The target is bacterial shikimate kinase.

Target sequence: MRGTWSMSVPSDGRNVVLTGFMGTGKSTVGKLLARRLGYRFSDLDALIVERAGISINEIFERYGEQRFRELETEAIRSLGGVSGRVVATGGGAVIAPRNRVLLREAGLVVNLTASLEVILSRLKGDRERPLLKSNNTPEALAALMTARENAYADADLRIDTAGKSVEDVVTEIATFVREHQ

Starting minibinder sequence: SEEDEEEVEALFDALEAWVKKGDEEKFLEKIKKTKSERVKNKATIAYYYYKDDGGKKPEEAQVIIGDALD

A model of the two together, with the target as the first chain:
């Protein structure tokens, strides 16, 4: 079914927050999902910069890591005052439990998953290159995935992206969002 | 995009040089030359995570930079 969407008017619908490792398509899926829903797409790191009025480099240089995390939390909290957004999060945003509470309050949290093999392939690209630092890089990445599993599982929907087109993933999320407005 | 992919690859090469040879300044210089704001933001976050961790988890820095392609 094809609906009419106003491209110039923000939707009143619940925000969608995308989480997951790189290689899961958060930004690609997020942009297409936003277009499908008539929502605006935002990257969380870009939102932090926009709200702070200074670059991420300046945040770290002037104020350090703790201040960056505070600004990250404030940017997430600000989503509670808006609607009609698809927000792609960086990999570290979900680590703090307070951020996860705020993300769930801000909208529907959708976690995109991919296999270790897919993530490794995306890190290598088309060039064969040794992964950084050690012969144990697949084990190190697997450990990172395991360490983050509880944070990623803290979501309203999880979608395994393996074997699915971007359009299939977007359709699945859009269906979920319509059902949970 | 292909441009973002090229910039991320260059940052991966610079990160590898930092990890193996201690060329921290080469990585910072590559961040400054990065045109995509999305790629530059991810690379800046990865820089501070890796530096503040004492250089123990380069794979985490690589994953953070790779988020730009996602």
């Amino acid at each position: 079914m094809r609906g009419t969407w106003s491209m110039s008017v923000p939707s009143d619908g619940r925000n969608v927050v995308l989480t997951g490792f790189m290689g899961t398509g958060k930004s690609t899926v997020g942009k297409l999902l936003a277009r499908r829903l008539g929502y605006r797409f935002s990257d969380l790191d870009a939102l932090i910069v926009e709200r702070a009025g200074i670059s991420i480099n300046e945040i770290f240089e002037r104020y350090g890591e703790q201040r960056f995390r505070e600004l990250e939390t404030e940017a997430i909290r600000s989503l509670g005052g808006v609607s009609g957004r698809v927000v792609a999060t960086g990999g570290g945003a979900v680590i703090a439990p307070r951020n996860r509470v705020l993300l769930r309050e801000a909208g529907l949290v959708v976690n995109l998953t991919a296999s270790l093999e897919v993530i490794l392939s995306r890190l290598k690209g088309d060039r064969e290159r040794p992964l950084l630092k050690s012969n144990n890089t697949p084990e190190a990445l697997a450990a990172l995935m395991t360490a983050r599993e509880n944070a990623y599982a803290d979501a309203d929907l999880r979608i395994d992206t393996a074997g699915k087109s971007v359009e299939d993933v977007v359709t699945e999320i859009a269906t979920f969002v319509r059902e949970h407005q | 995009s292909e441009e973002d992919e090229e910039e991320v690859e260059a940052l991966f090469d610079a990160l590898e040089a930092w990890v193996k040879k201690g060329d921290e300044e080469k990585f910072l210089e590559k961040i400054k030359k990065t045109k995509s704001e999305r790629v530059k933001n991810k690379a800046t976050i990865a820089y501070y995570y890796y530096k503040d961790d004492g250089g123990k988890k380069p794979e985490e820095a690589q994953v953070i930079i790779g988020d730009a392609l996602d």

All structures and binding effects described here are predicted by computation, and none has been measured.

Step 1 makes the substitution L15→D in helix 1 of the binder, and the variant is predicted to bind more weakly than the starting design. L15 rests against the target's L132, whereas with aspartate the binder cannot be placed reliably. A charged group is probably a poor partner for that nonpolar side chain. The starting design remains the current lead.

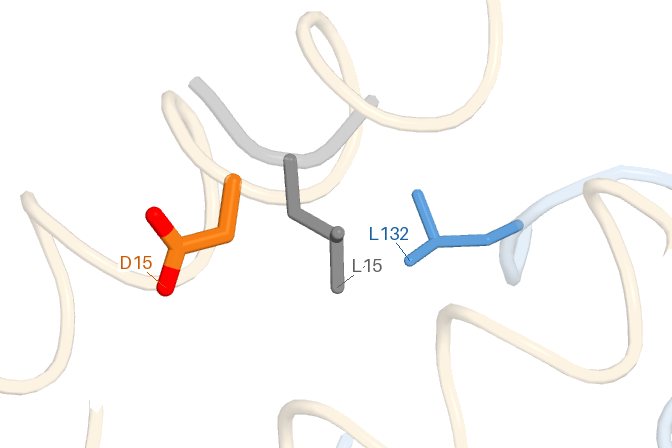
L15→D is overlaid on the earlier pose near target L132, with the old side chain gray, the new one orange and target residues blue. Dashes in these pictures mark polar contacts in a single prediction; only those that persist from model to model count as bonds in the text.

In step 2, N41→F in helix 3, the modelled interface deteriorates sharply. The asparagine lies against target I56, and the variant has no dependable pose. Although phenylalanine can pair well with isoleucine, its ring may be too large for this space.

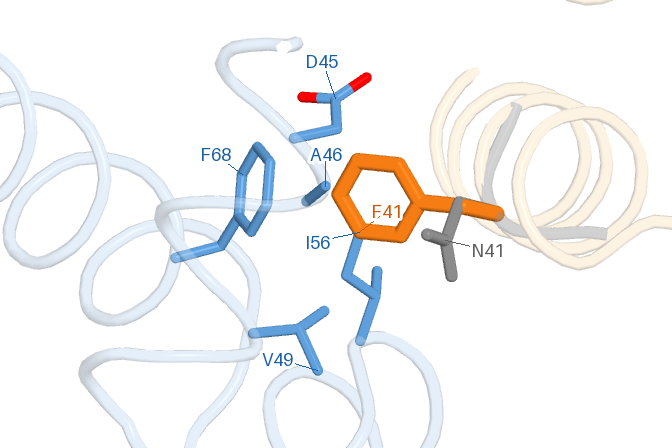
N41→F is laid onto the earlier pose among target D45, A46, V49, I56 and F68.

Step 3 tries I45→A, and the modelled interaction gets much weaker. In the current lead, the binder's I45 nestles against target D45, I56 and F68. Alanine yields no trustworthy arrangement, likely because a methyl group cannot fill the space between those residues.

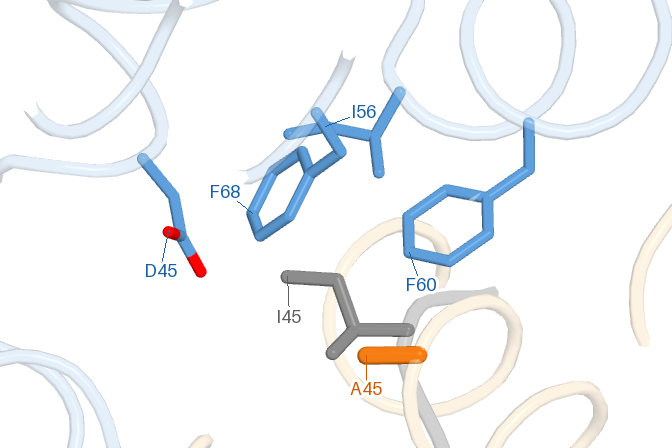
I45→A is shown with target D45, I56, F60 and F68.

With I45→F in step 4, the design is again predicted to bind far more weakly. No well-defined pose replaces the isoleucine's fit against target I56 and F68. Since phenylalanine is also hydrophobic, nonpolar character alone appears insufficient here.

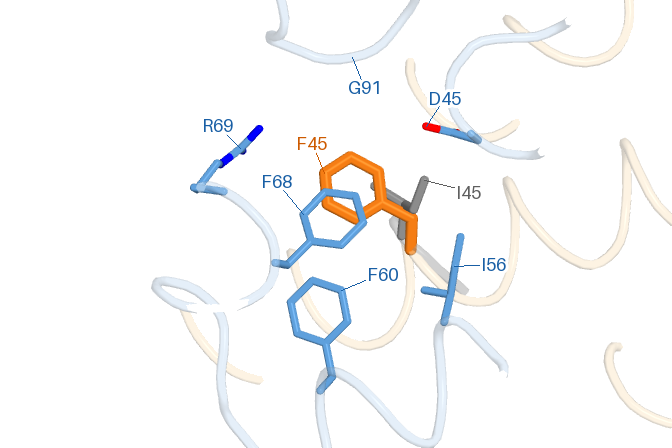
I45→F appears among target D45, I56, F60, F68, R69 and G91.

Step 5, I45→W, also makes the modelled interface much worse, and the binder's placement is uncertain. A smaller side chain and two larger ones have all fared badly, which suggests that this patch of the target selects for the size and branched shape of isoleucine.

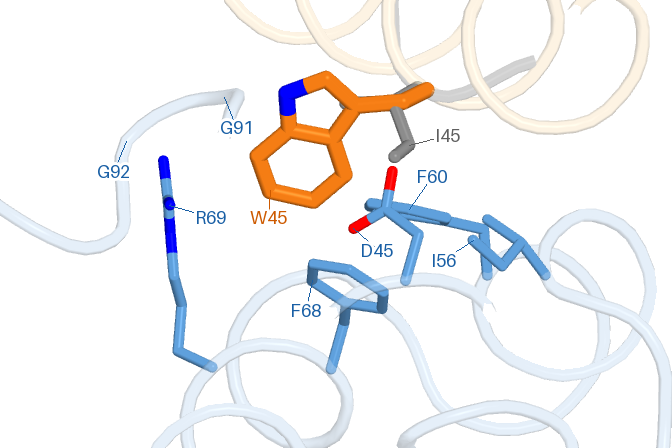
I45→W is drawn with target residues including D45, I56, F60, F68 and R69.

Step 6 combines D52→Y/E59→F/G66→L, and predicted binding is about unchanged. The binder, however, adopts a different pose. Its D52 sits near the like-charged target E65, while Y52 has no consistent partner. Position 59 leaves target A140 for G25, V29, R122, T161, V166 and V169, adding a hydrogen bond between its backbone and that of target K164. Binder G66 only grazes target M22, whereas L66 meets target W5. These new contacts bring no net gain, and the substitutions are not kept.

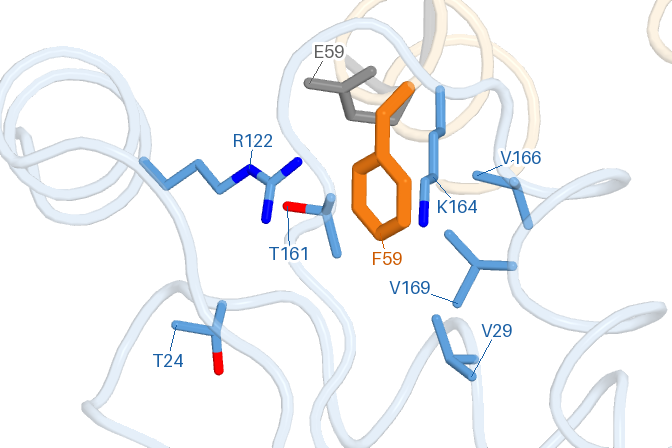
E59→F is shown with the old binder laid onto the new pose, near target residues including V29, R122, T161, K164, V166 and V169.

Step 7 introduces K42→Y, and the modelled interaction gets weaker. The lysine, on helix 3, forms salt bridges with target D43 and D45. Tyrosine offers these acids no positive charge, which plausibly explains why the variant settles into no clear pose.

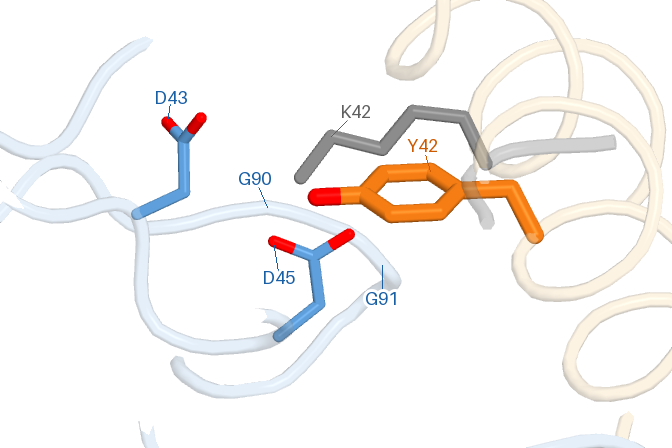
K42→Y is seen beside target D43, D45, G90 and G91.

In step 8, N41→V/P58→H/D67→L is predicted to bind much more weakly. In the current lead, N41 touches target I56 and P58 touches target L132, while D67 forms a salt bridge with target K26 and a hydrogen bond to the backbone of G91. The variant cannot be positioned with confidence. Leucine can make neither polar bond, so it is a reasonable suspect, but its effect cannot be separated from those of the other substitutions.

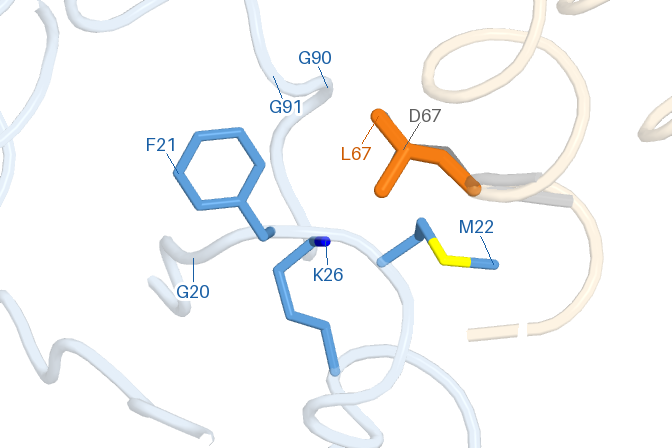
D67→L is overlaid on the earlier pose with target G20, F21, M22, K26, G90 and G91.

Step 9 makes E9→Q in helix 1, and the modelled interface improves. The glutamate leans on target R127 and forms salt bridges with R127 and R129. Glutamine still lies against R127 and makes a hydrogen bond to R129. These contacts do not explain why giving up the charge helps. The variant becomes the current lead.

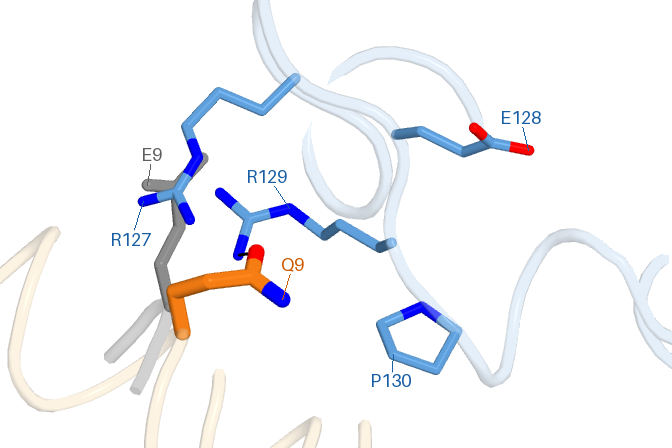
E9→Q is pictured with target R127, E128, R129 and P130.

Adding Y49→F in step 10 makes the modelled interaction much stronger. The tyrosine, on helix 3, touches target R69 and hydrogen-bonds to it. Without the hydroxyl, the ring lies against target F60, E65, F68 and R69, probably because it can settle more fully into this partly aromatic patch. Elsewhere, binder E16 loses contact with target L131, and binder E60 loses its salt bridge to target R148. The current lead now carries E9→Q/Y49→F.

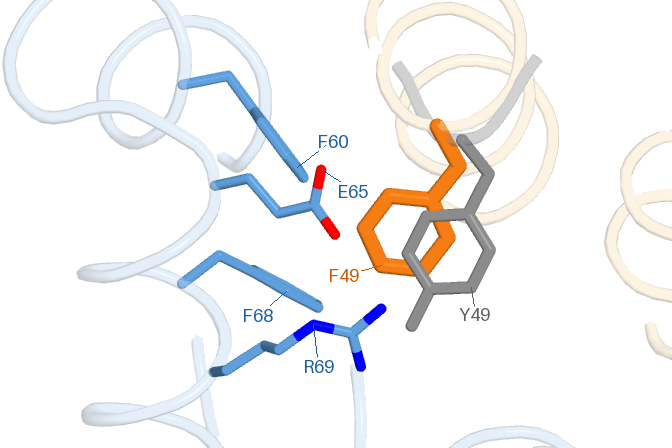
Y49→F is shown among target F60, E65, F68 and R69.

Step 11 brings E6→K/D52→N/I64→R, and the design is predicted to bind more tightly. Binder E6 only brushes target R127, and K6 has no lasting contact. N52 replaces a like-charge encounter with target E65 by a hydrogen bond to it. R64 just reaches target G92, where I64 has no regular partner, and binder E59 gains contact with target L144. Relief of repulsion at position 52 is an attractive explanation, but no variant isolates it. All three substitutions pass into the current lead.

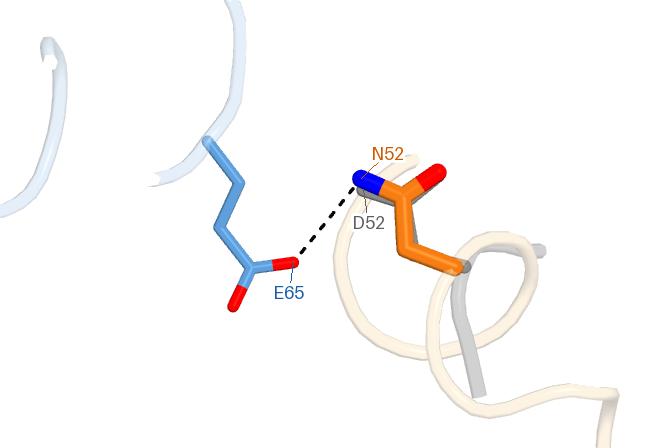
D52→N is drawn next to target E65.

Step 12, E59→T in helix 4, leaves the modelled interaction essentially as it is. Both side chains touch target A140, and threonine exchanges target L144 for L141. The position seems not to depend on a negative charge. The current lead keeps E59.

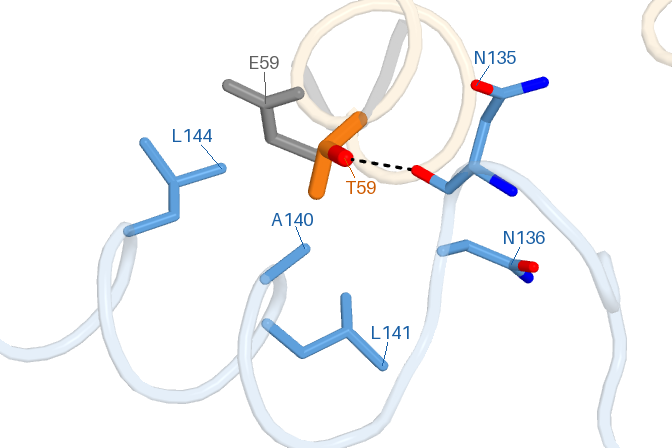
E59→T appears with target N135, N136, A140, L141 and L144.

With F12→A in step 13, predicted binding holds about level. Phenylalanine rests on target L131, whereas alanine meets L132, and the backbone of binder D70 gains a hydrogen bond to that of target S27. In contrast to position 45, this site tolerates a much smaller side chain, perhaps because small adjustments compensate. The substitution is not carried forward.

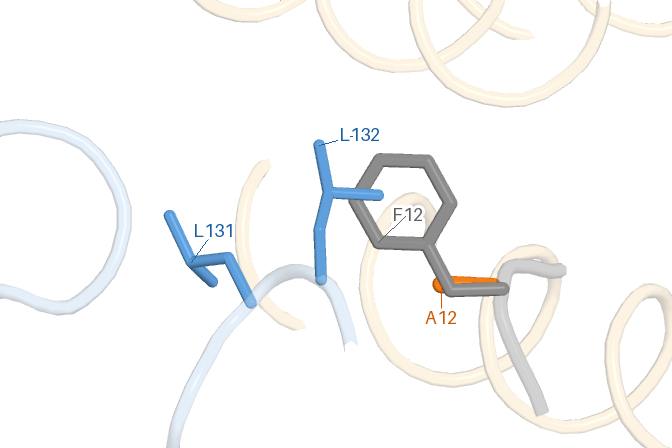
F12→A is seen beside target L131 and L132.

Step 14 tries Q62→Y, and the modelled interface neither improves nor deteriorates appreciably. Glutamine contacts target L132, and tyrosine also reaches L123 and L131. Binder Q9, F12 and D13 gain contacts with target R129, L123 and R127, respectively. However, binder E59 and V63 lose target L144, and D70 no longer nestles against target K26. The gains and losses may cancel, and Q62 stays.

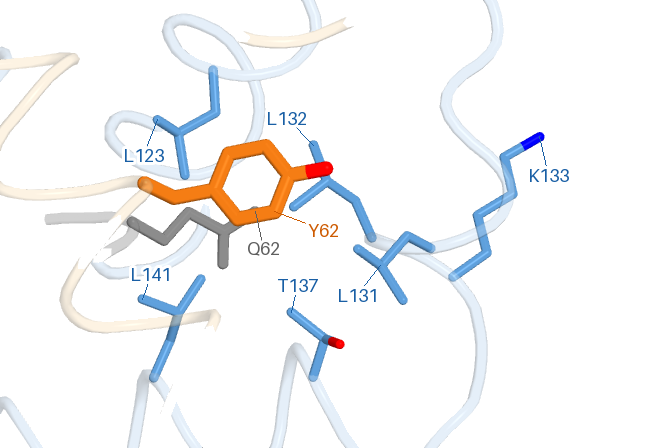
Q62→Y is shown with target L123, L131, L132, K133, T137 and L141.

Step 15 makes Q9→E, with no appreciable change in predicted binding. In the current lead, Q9 merely skims target P130. The restored glutamate forms a salt bridge with target R129 and touches L131, while binder R64 comes to rest on target G91. The advantage of glutamine in step 9 therefore seems to depend on the rest of the sequence. The current lead retains Q9.

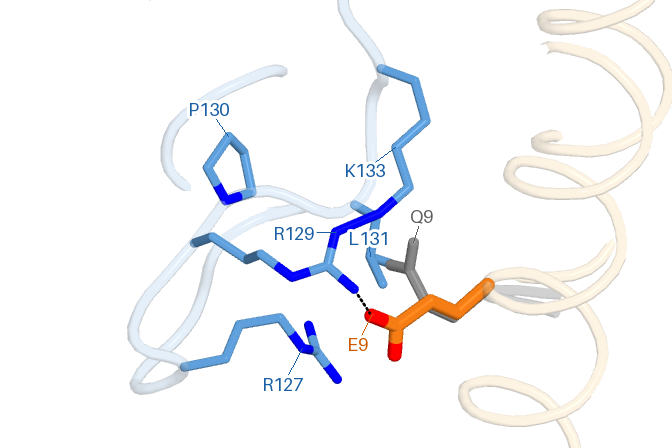
Q9→E is drawn among target R127, R129, P130, L131 and K133.

The best design overall is that of step 11. It carries E6→K/E9→Q/Y49→F/D52→N/I64→R, has a confidently modelled interface, and is predicted to bind much more tightly than the starting design.

Its sequence is: SEEDEKEVQALFDALEAWVKKGDEEKFLEKIKKTKSERVKNKATIAYYFYKNDGGKKPEEAQVRIGDALD

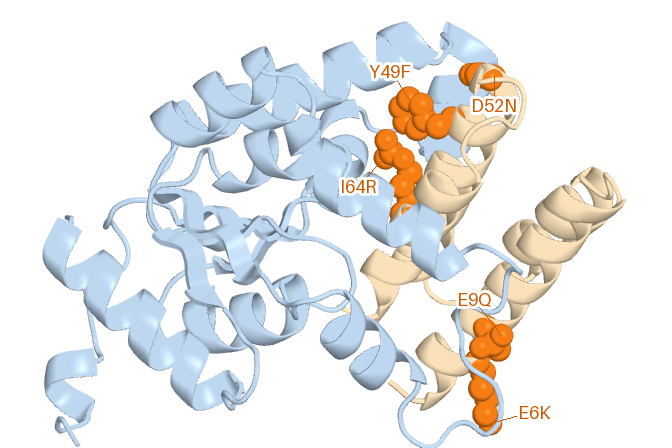
The whole final complex is shown with the target pale blue, the binder pale orange and the side chains that differ from the start as orange spheres.

Against this target, the predictions favor a binder whose helix 3 fits closely onto the nonpolar patch of target I56, F60 and F68. That means isoleucine at binder position 45 and phenylalanine in preference to tyrosine at 49, with N41, T44 and Y48 alongside. Around the patch they favor complementary polar groups: positive K42 and R38 facing the target's acidic D43 and D45 region, and possibly a neutral hydrogen-bond donor at 52 facing target E65.

In helix 4 and the tail of the modelled binder, V63 covers target F21, M22 and L144, the acidic D67 and D70 pair with target K26, and D70 also hydrogen-bonds to the backbone of the target's G23 to G25 loop. None of these binder residues is varied alone, so their importance is inferred mainly from the structure. Positions 12, 59 and 62 tolerate the replacements tried, and the preference at 9 depends on context. The predictions argue against aspartate at 15, a bulky ring at 41, exchanging the positive charge at 42 for a ring, and either shrinking or enlarging the side chain at 45.